# A minibinder against the DUF2808 protein of Merismopedia glauca

The surface this binder covers is a set of beta strands and neighbouring loops, with aromatic rings and several positively charged arginines. It belongs to a DUF2808 domain-containing protein from Merismopedia glauca.

Target sequence: MTGKRGIFIKSPRLLGAATTFNRAYTPGATYYFNVSIPENAEGSLKQITLTQVEGEDIKYRLDETEAFEGTHRDRGADLKPIEVANNPETRTISVTFSSPVPPGKTVTIGLSPTHNPMDGVYLFKVKVFPEGDNPQALELGVGRLHFYNR

Starting minibinder, 84 residues: MEKTVYILVKFKGEDTYELYEQTGDMQEFKLVLPEEIEEVLKSLKELLKENPGLEVAAISKISDFEDDEELRKKVEEELKKLNQ

The binder's third strand pairs with the target backbone at Leu15, Ala17 and Thr19, while its second helix lies across target His146 and Tyr148. Acidic binder side chains meet target Arg13, Arg73 and Arg144.

Every structure and every change in binding here comes from prediction, not experiment. Each design is built on and compared with the incumbent, the best so far, and its mutations carry forward only if it takes the incumbent's place.

## The two helices

Does the Glu36Asn variant hold the target as well as the starting binder? No, its predicted hold is far weaker. Glu36, in the binder's first helix, forms a salt bridge with target Arg13. Asparagine is shorter and uncharged, and the variant has no reliable bound position, which suggests that this bridge anchors the binder.

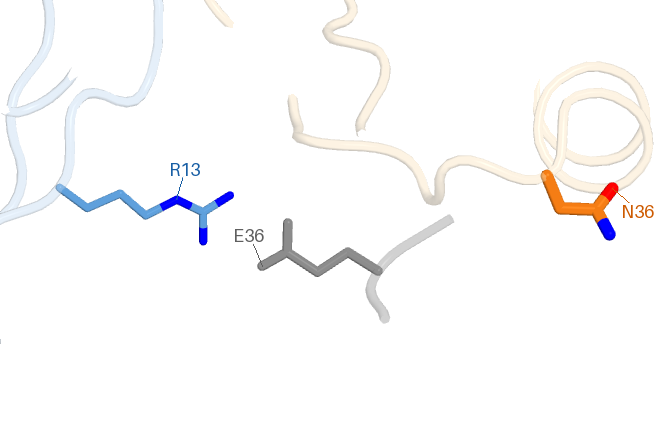
Glu36Asn overlaid on the earlier pose, with the old side chain gray, the new one orange and target Arg13 blue. The close-ups each come from a single predicted structure, whose polar contacts are dashed; the text counts only contacts that most of the models share.

Is Arg72Tyr with Lys73Glu bad news for binding? Yes, predicted binding suffers badly. Arg72, in the binder's second helix, pairs with target Asp119, hydrogen bonds to the Phe147 backbone and rests against Gly120, His146 and Tyr148. Binder Lys73 has no steady partner. The variant cannot be placed with confidence, and losing arginine's charge and reach is the likelier cause, though neither mutation is tested alone.

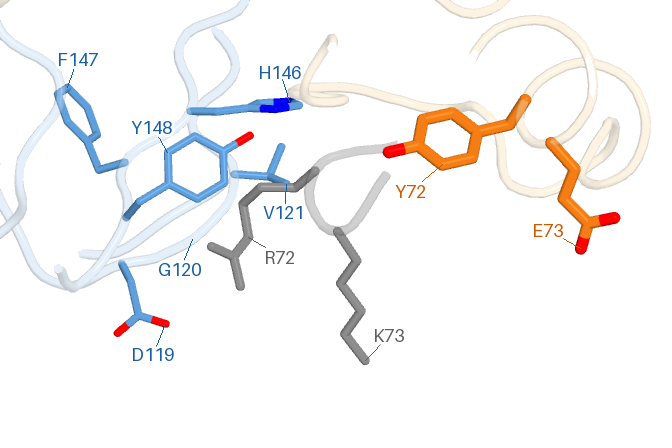
Arg72Tyr and Lys73Glu overlaid on the earlier pose, near target Asp119, His146 and Tyr148.

## The paired strand

Is Glu28Gln with Phe29Tyr likely to harm binding? Yes, the predicted harm is large. Binder Glu28 hydrogen bonds to target His72 and pairs with Arg73, while binder Phe29 lies against target Arg144 and His146. No dependable complex emerges. The lost charge, the added hydroxyl or both could be responsible.

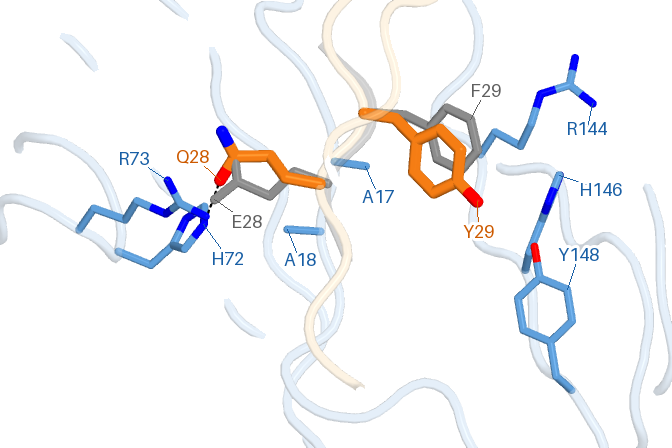
Glu28Gln and Phe29Tyr with target His72, Arg73, Arg144 and His146.

Is it true that Leu31Asn with Lys45Asn binds more poorly than the incumbent? No, it is predicted to bind more strongly, and it becomes the incumbent. Binder position 31 keeps its backbone hydrogen bonds to target Arg13 and Leu15. Where leucine leans on target Leu14, asparagine hydrogen bonds to that residue's backbone, plausibly a better match for a strand edge. Binder Glu76 also gains a salt bridge to target Arg144. Binder position 45 makes no lasting contact in either form, but may still contribute.

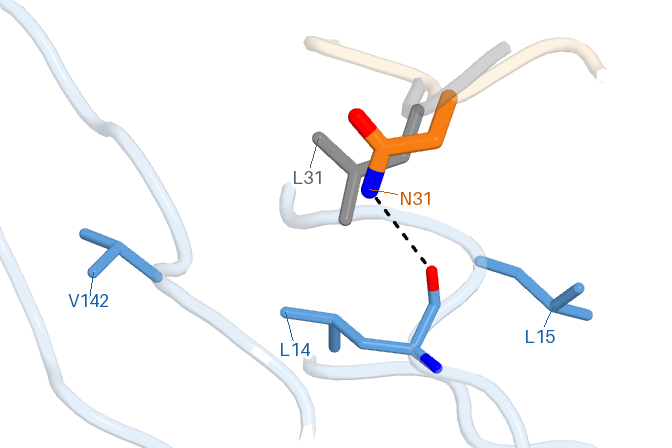
Leu31Asn with target Leu14, Leu15 and Val142.

Could Gln27Leu with Asn31Trp boost binding? No, the pair is expected to reduce it sharply. Binder Gln27 and Asn31 use their amides to hydrogen bond with the target backbone, at His146 and Leu14 respectively. The variant has no trustworthy placement, perhaps because leucine cannot form such a bond and tryptophan is too bulky.

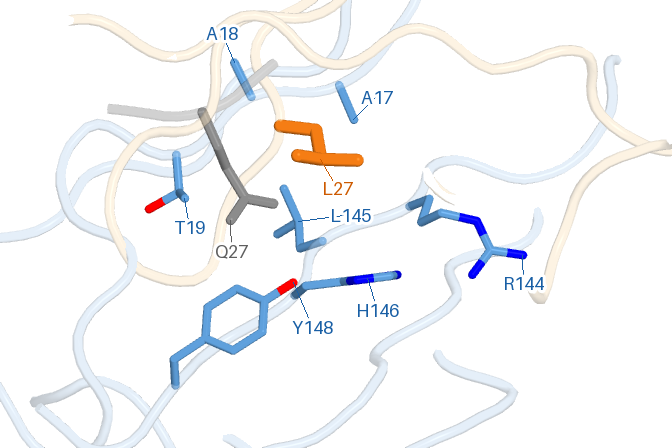
Gln27Leu overlaid on the earlier pose, near target Thr19, His146 and Tyr148.

## The helices and the flanks of the sheet

With Glu18Met and Asn83Phe, does the binder hold on as well as before? No, it is predicted to hold less well. Binder Glu18 only grazes target Arg144, and methionine settles against it. Phenylalanine, however, gives up binder Asn83's hydrogen bonds to target Asn22 and Arg150 and its contact with Tyr148. Salt bridges from binder Asp25 and Glu76 also disappear, so the polar losses may outweigh the new packing.

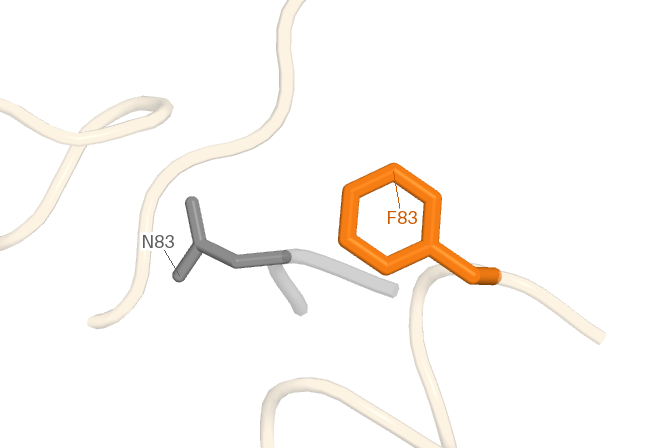
Asn83Phe, with the old binder overlaid on the new pose and no target residue close enough to draw.

Does Glu36Gln with Glu76Phe spell trouble for binding? Yes, computed binding falls steeply. Binder Phe76 spreads over target Gly120, Val121, His146 and Tyr148, at the cost of the salt bridge to Arg144. Binder Gln36 lets go of target Arg13, as does the backbone of binder Asn31. Broader packing apparently cannot repay the loss of both charge pairs.

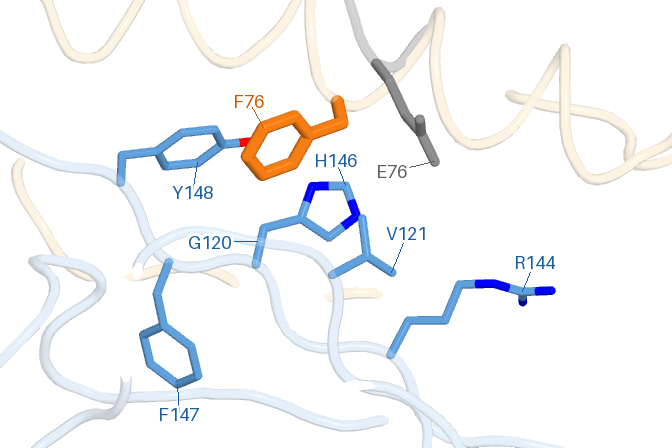
Glu76Phe with target Val121, Arg144, His146 and Tyr148.

Is Asp64Glu likely to be harmful? No, it is predicted to help, and this design becomes the incumbent. Neither acid at this binder strand position touches the target steadily. Elsewhere, binder Phe11 and Glu14 engage target Arg144, binder Glu76 releases it, and binder Arg72 no longer holds a like charge near it. Target Asn22 hydrogen bonds to binder Gln22 in place of Asn83. The benefit seems indirect, since local contacts do not explain it.

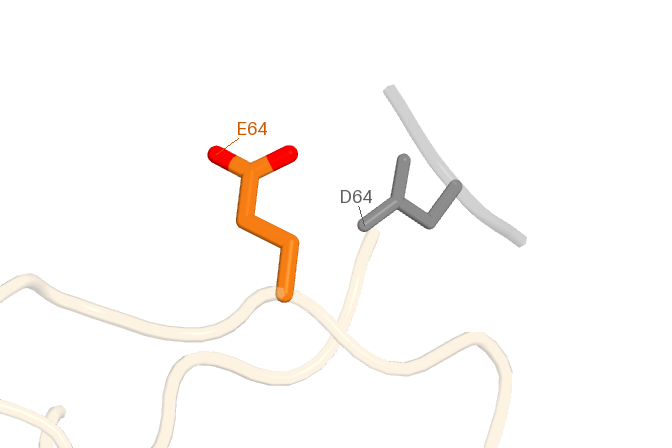
Asp64Glu, with the old binder overlaid on the new pose and no target residue close enough to draw.

A colleague expects Glu14Tyr with Gln22Thr to bind more poorly than the incumbent; is that so? Yes, predicted binding is much poorer. Tyrosine removes the charge that pairs binder Glu14 with target Arg144, and threonine may be too short to replace binder Gln22's hydrogen bond to target Asn22. The bound arrangement becomes uncertain, and either loss could be the reason.

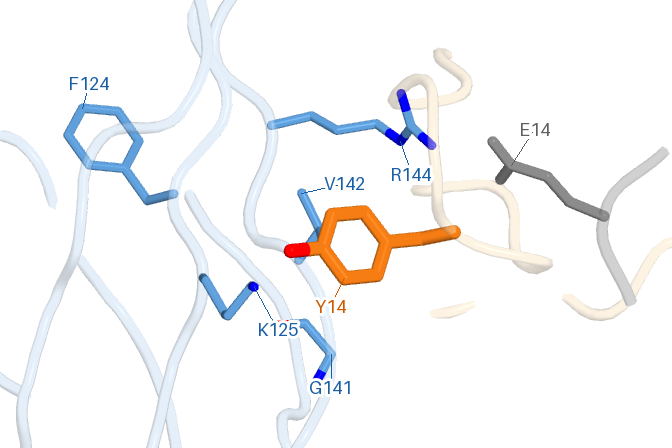
Glu14Tyr overlaid on the earlier pose, near target Lys125, Val142 and Arg144.

Could Glu36Ala with Glu69Arg strengthen binding? No, modelled binding weakens greatly. Binder Ala36 loses the bridge to target Arg13, and binder Arg69 loses glutamate's contact with target Val121. The binder shifts, and its Phe11 and Glu14 leave target Arg144. Removing acids while adding a positive charge probably suits this arginine-rich surface poorly.

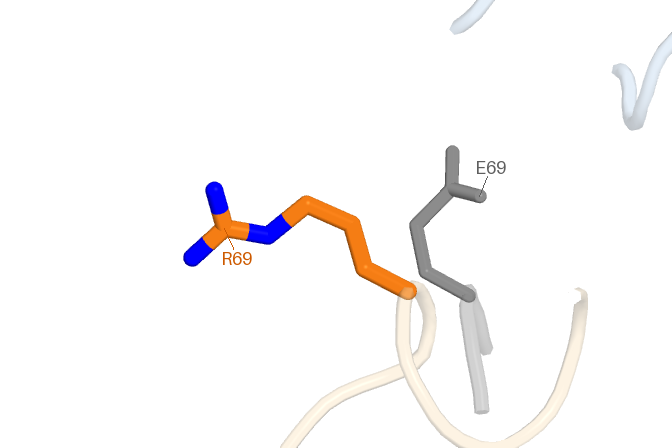
Glu69Arg, with the old binder overlaid on the new pose and no target residue close enough to draw.

## The strands and their adjoining loops

Does the variant with Glu21Asp and Leu33Val keep the incumbent's grip? No, its predicted grip is weaker. Both shorter binder side chains keep their partners: Asp21 pairs with target Arg73, and Val33 touches target Arg13. Those contacts do not explain the decline. It may reflect changes elsewhere, as binder Phe11 and Glu14 lose target Arg144 and the positive binder Arg72 approaches it.

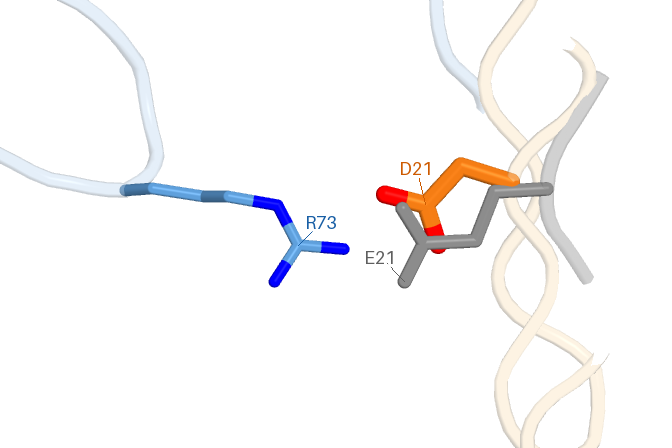
Glu21Asp with target Arg73.

Is Glu28Lys with Phe29Leu bad news? Yes, predicted binding drops heavily, and no convincing complex forms. Lysine puts a positive charge where binder Glu28 pairs with target Arg73, while leucine removes the ring that lies against target Arg144 and His146. Repulsion and poorer packing are both plausible causes.

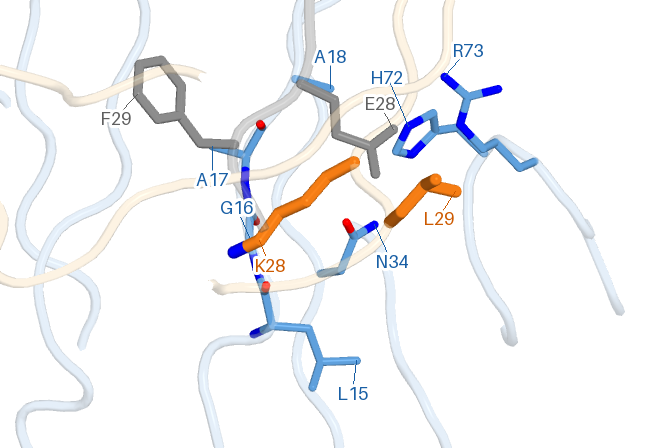
Glu28Lys and Phe29Leu overlaid on the earlier pose, near target Ala17, Ala18, His72 and Arg73.

Is Asp25Tyr with Val32Phe likely to hurt binding? Yes, it is predicted to do harm. Binder Tyr25 keeps the backbone bond to target Asn22 and lies against Phe21 and Arg23, but lacks aspartate's salt bridges to Arg23 and Arg150. Binder position 32 only brushes target Arg13 either way. Binder Glu14 and Glu18 also lose target Arg144, so reduced charge pairing is a reasonable explanation.

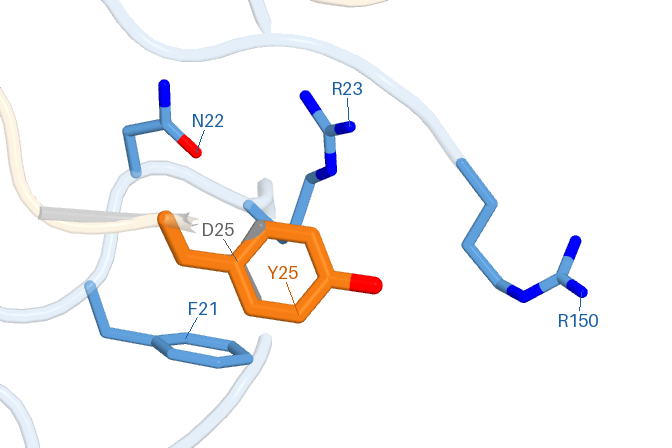
Asp25Tyr with target Phe21, Asn22, Arg23 and Arg150.

Is it true that Glu28Asp with Leu54Gly binds less well than the incumbent? No, it is computed to bind better, and it takes over as incumbent. Binder Asp28 keeps the contact with target Ala18 and the bridge to Arg73, and hydrogen bonds to His72, which glutamate merely touches in the previous incumbent. Binder Met26 gains contact with target Arg73 too. The shorter acid may fit more neatly, although binder loop position 54, with no steady contact before or after, could act indirectly.

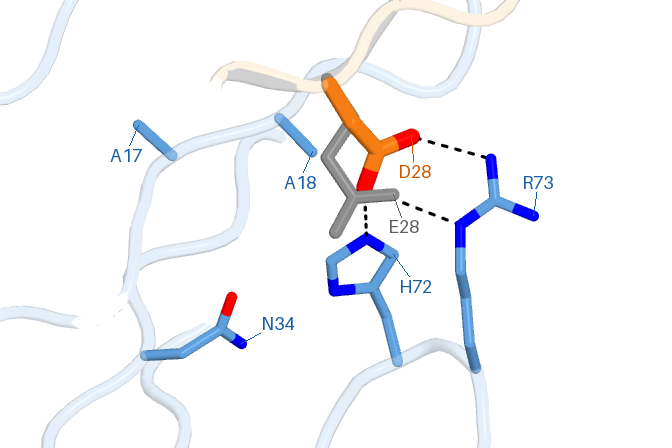
Glu28Asp with target Ala18, His72 and Arg73.

Could Phe11Ile with Asn31Leu improve binding? No, predicted binding is far lower, with no reliable placement. Isoleucine removes the binder ring that rests on target Arg144, and leucine removes the amide that bonds to the target Leu14 backbone. The starting binder docks with Leu31, which casts suspicion on Phe11Ile without isolating it.

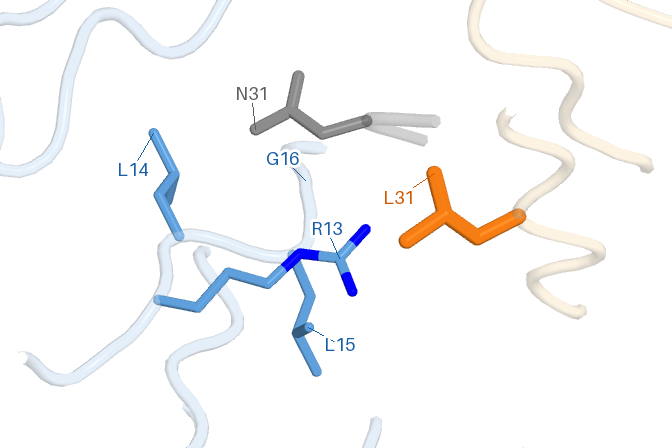
Asn31Leu overlaid on the earlier pose, near target Arg13, Leu14 and Leu15.

With Asp28Ser and Phe29Ala, does the binder still hold as well? No, its modelled hold is looser. Binder Ser28 still touches target Ala18 but loses His72 and Arg73. Binder Ala29 keeps its backbone bond to target Ala17 but no longer reaches Arg144 or His146. The strand pairing survives, which suggests that side chains supply strength beyond what the backbone provides.

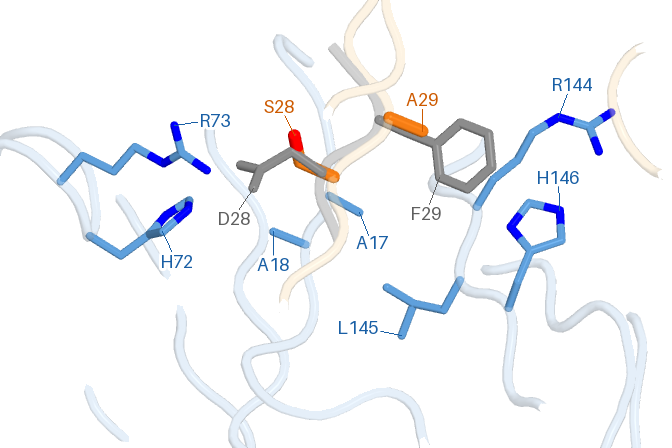
Asp28Ser and Phe29Ala with target Ala17, His72, Arg73, Arg144 and His146.

## The helical contacts with target arginines

Does Glu36Lys spell trouble for binding? Yes, predicted binding suffers severely. The binder's acidic partner for target Arg13 becomes a like charge, and the bound position is left uncertain. Repulsion may contribute, but designs with asparagine, glutamine or alanine here also fare far worse, so the missing negative charge is the simplest shared explanation.

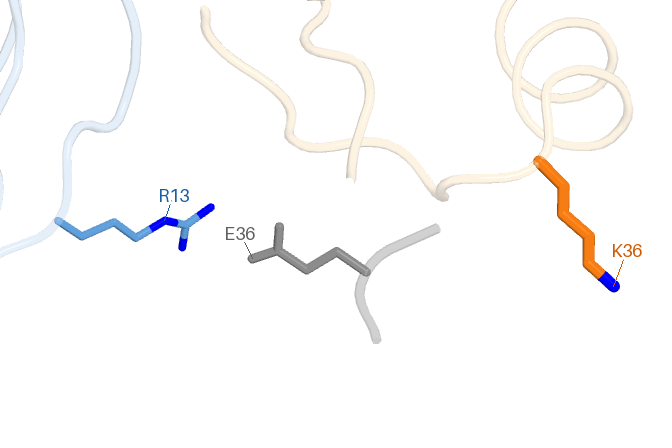
Glu36Lys overlaid on the earlier pose, near target Arg13.

Is Leu33Phe with Asp68Asn likely to be harmful? Yes, binding is predicted to weaken. Binder Phe33 still touches target Arg13, but binder Asn68 loses aspartate's bridge to target Arg144, hydrogen bond to His146 and contact with Val121. The binder shifts, its Glu35 finding target Arg13 while its Phe11, Glu14 and Glu18 leave target Arg144. The lost charge may drive this, though the larger ring could also contribute.

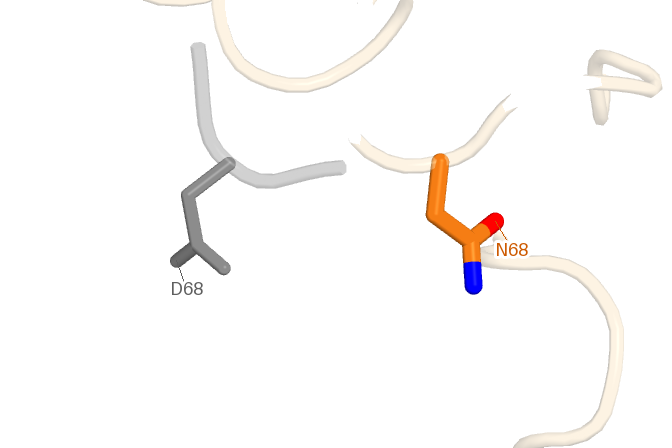
Asp68Asn, with the old binder overlaid on the new pose and no target residue close enough to draw.

## The whole interface

The best design carries Leu31Asn, Lys45Asn, Asp64Glu, Glu28Asp and Leu54Gly. It is predicted to bind far better than the start, with a confidently modelled interface.

Final sequence: MEKTVYILVKFKGEDTYELYEQTGDMQDFKNVLPEEIEEVLKSLNELLKENPGGEVAAISKISEFEDDEELRKKVEEELKKLNQ

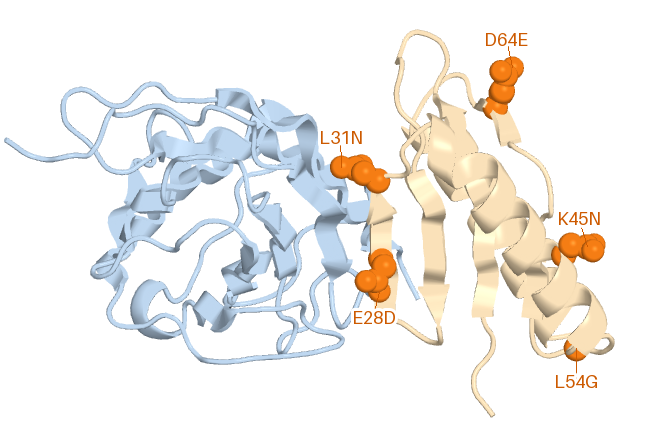
The final complex, with the target pale blue, the binder pale orange and side chains that differ from the start as orange spheres.

The predictions favor a binder that pairs with the target's strand and meets its arginines with acids. The clearest case is binder Glu36 opposite target Arg13, where single mutations show the cost of losing the acid. Binder Glu21 and Asp28 serve target Arg73, and binder Asp25 serves target Arg23. Around target Arg144, the favored arrangement combines binder Glu14, Glu18 and Asp68 with the rings of Phe11 and Phe29. Binder Glu64 helps without a steady contact of its own.

Paired mutations support the remaining preferences less firmly: amides at binder positions 27 and 31 to hydrogen bond with the target backbone, and arginine at binder position 72 to reach target Asp119. The predictions disfavor neutralizing or reversing the interface acids, removing those phenylalanine rings, and trading a salt bridge or hydrogen bond for hydrophobic bulk.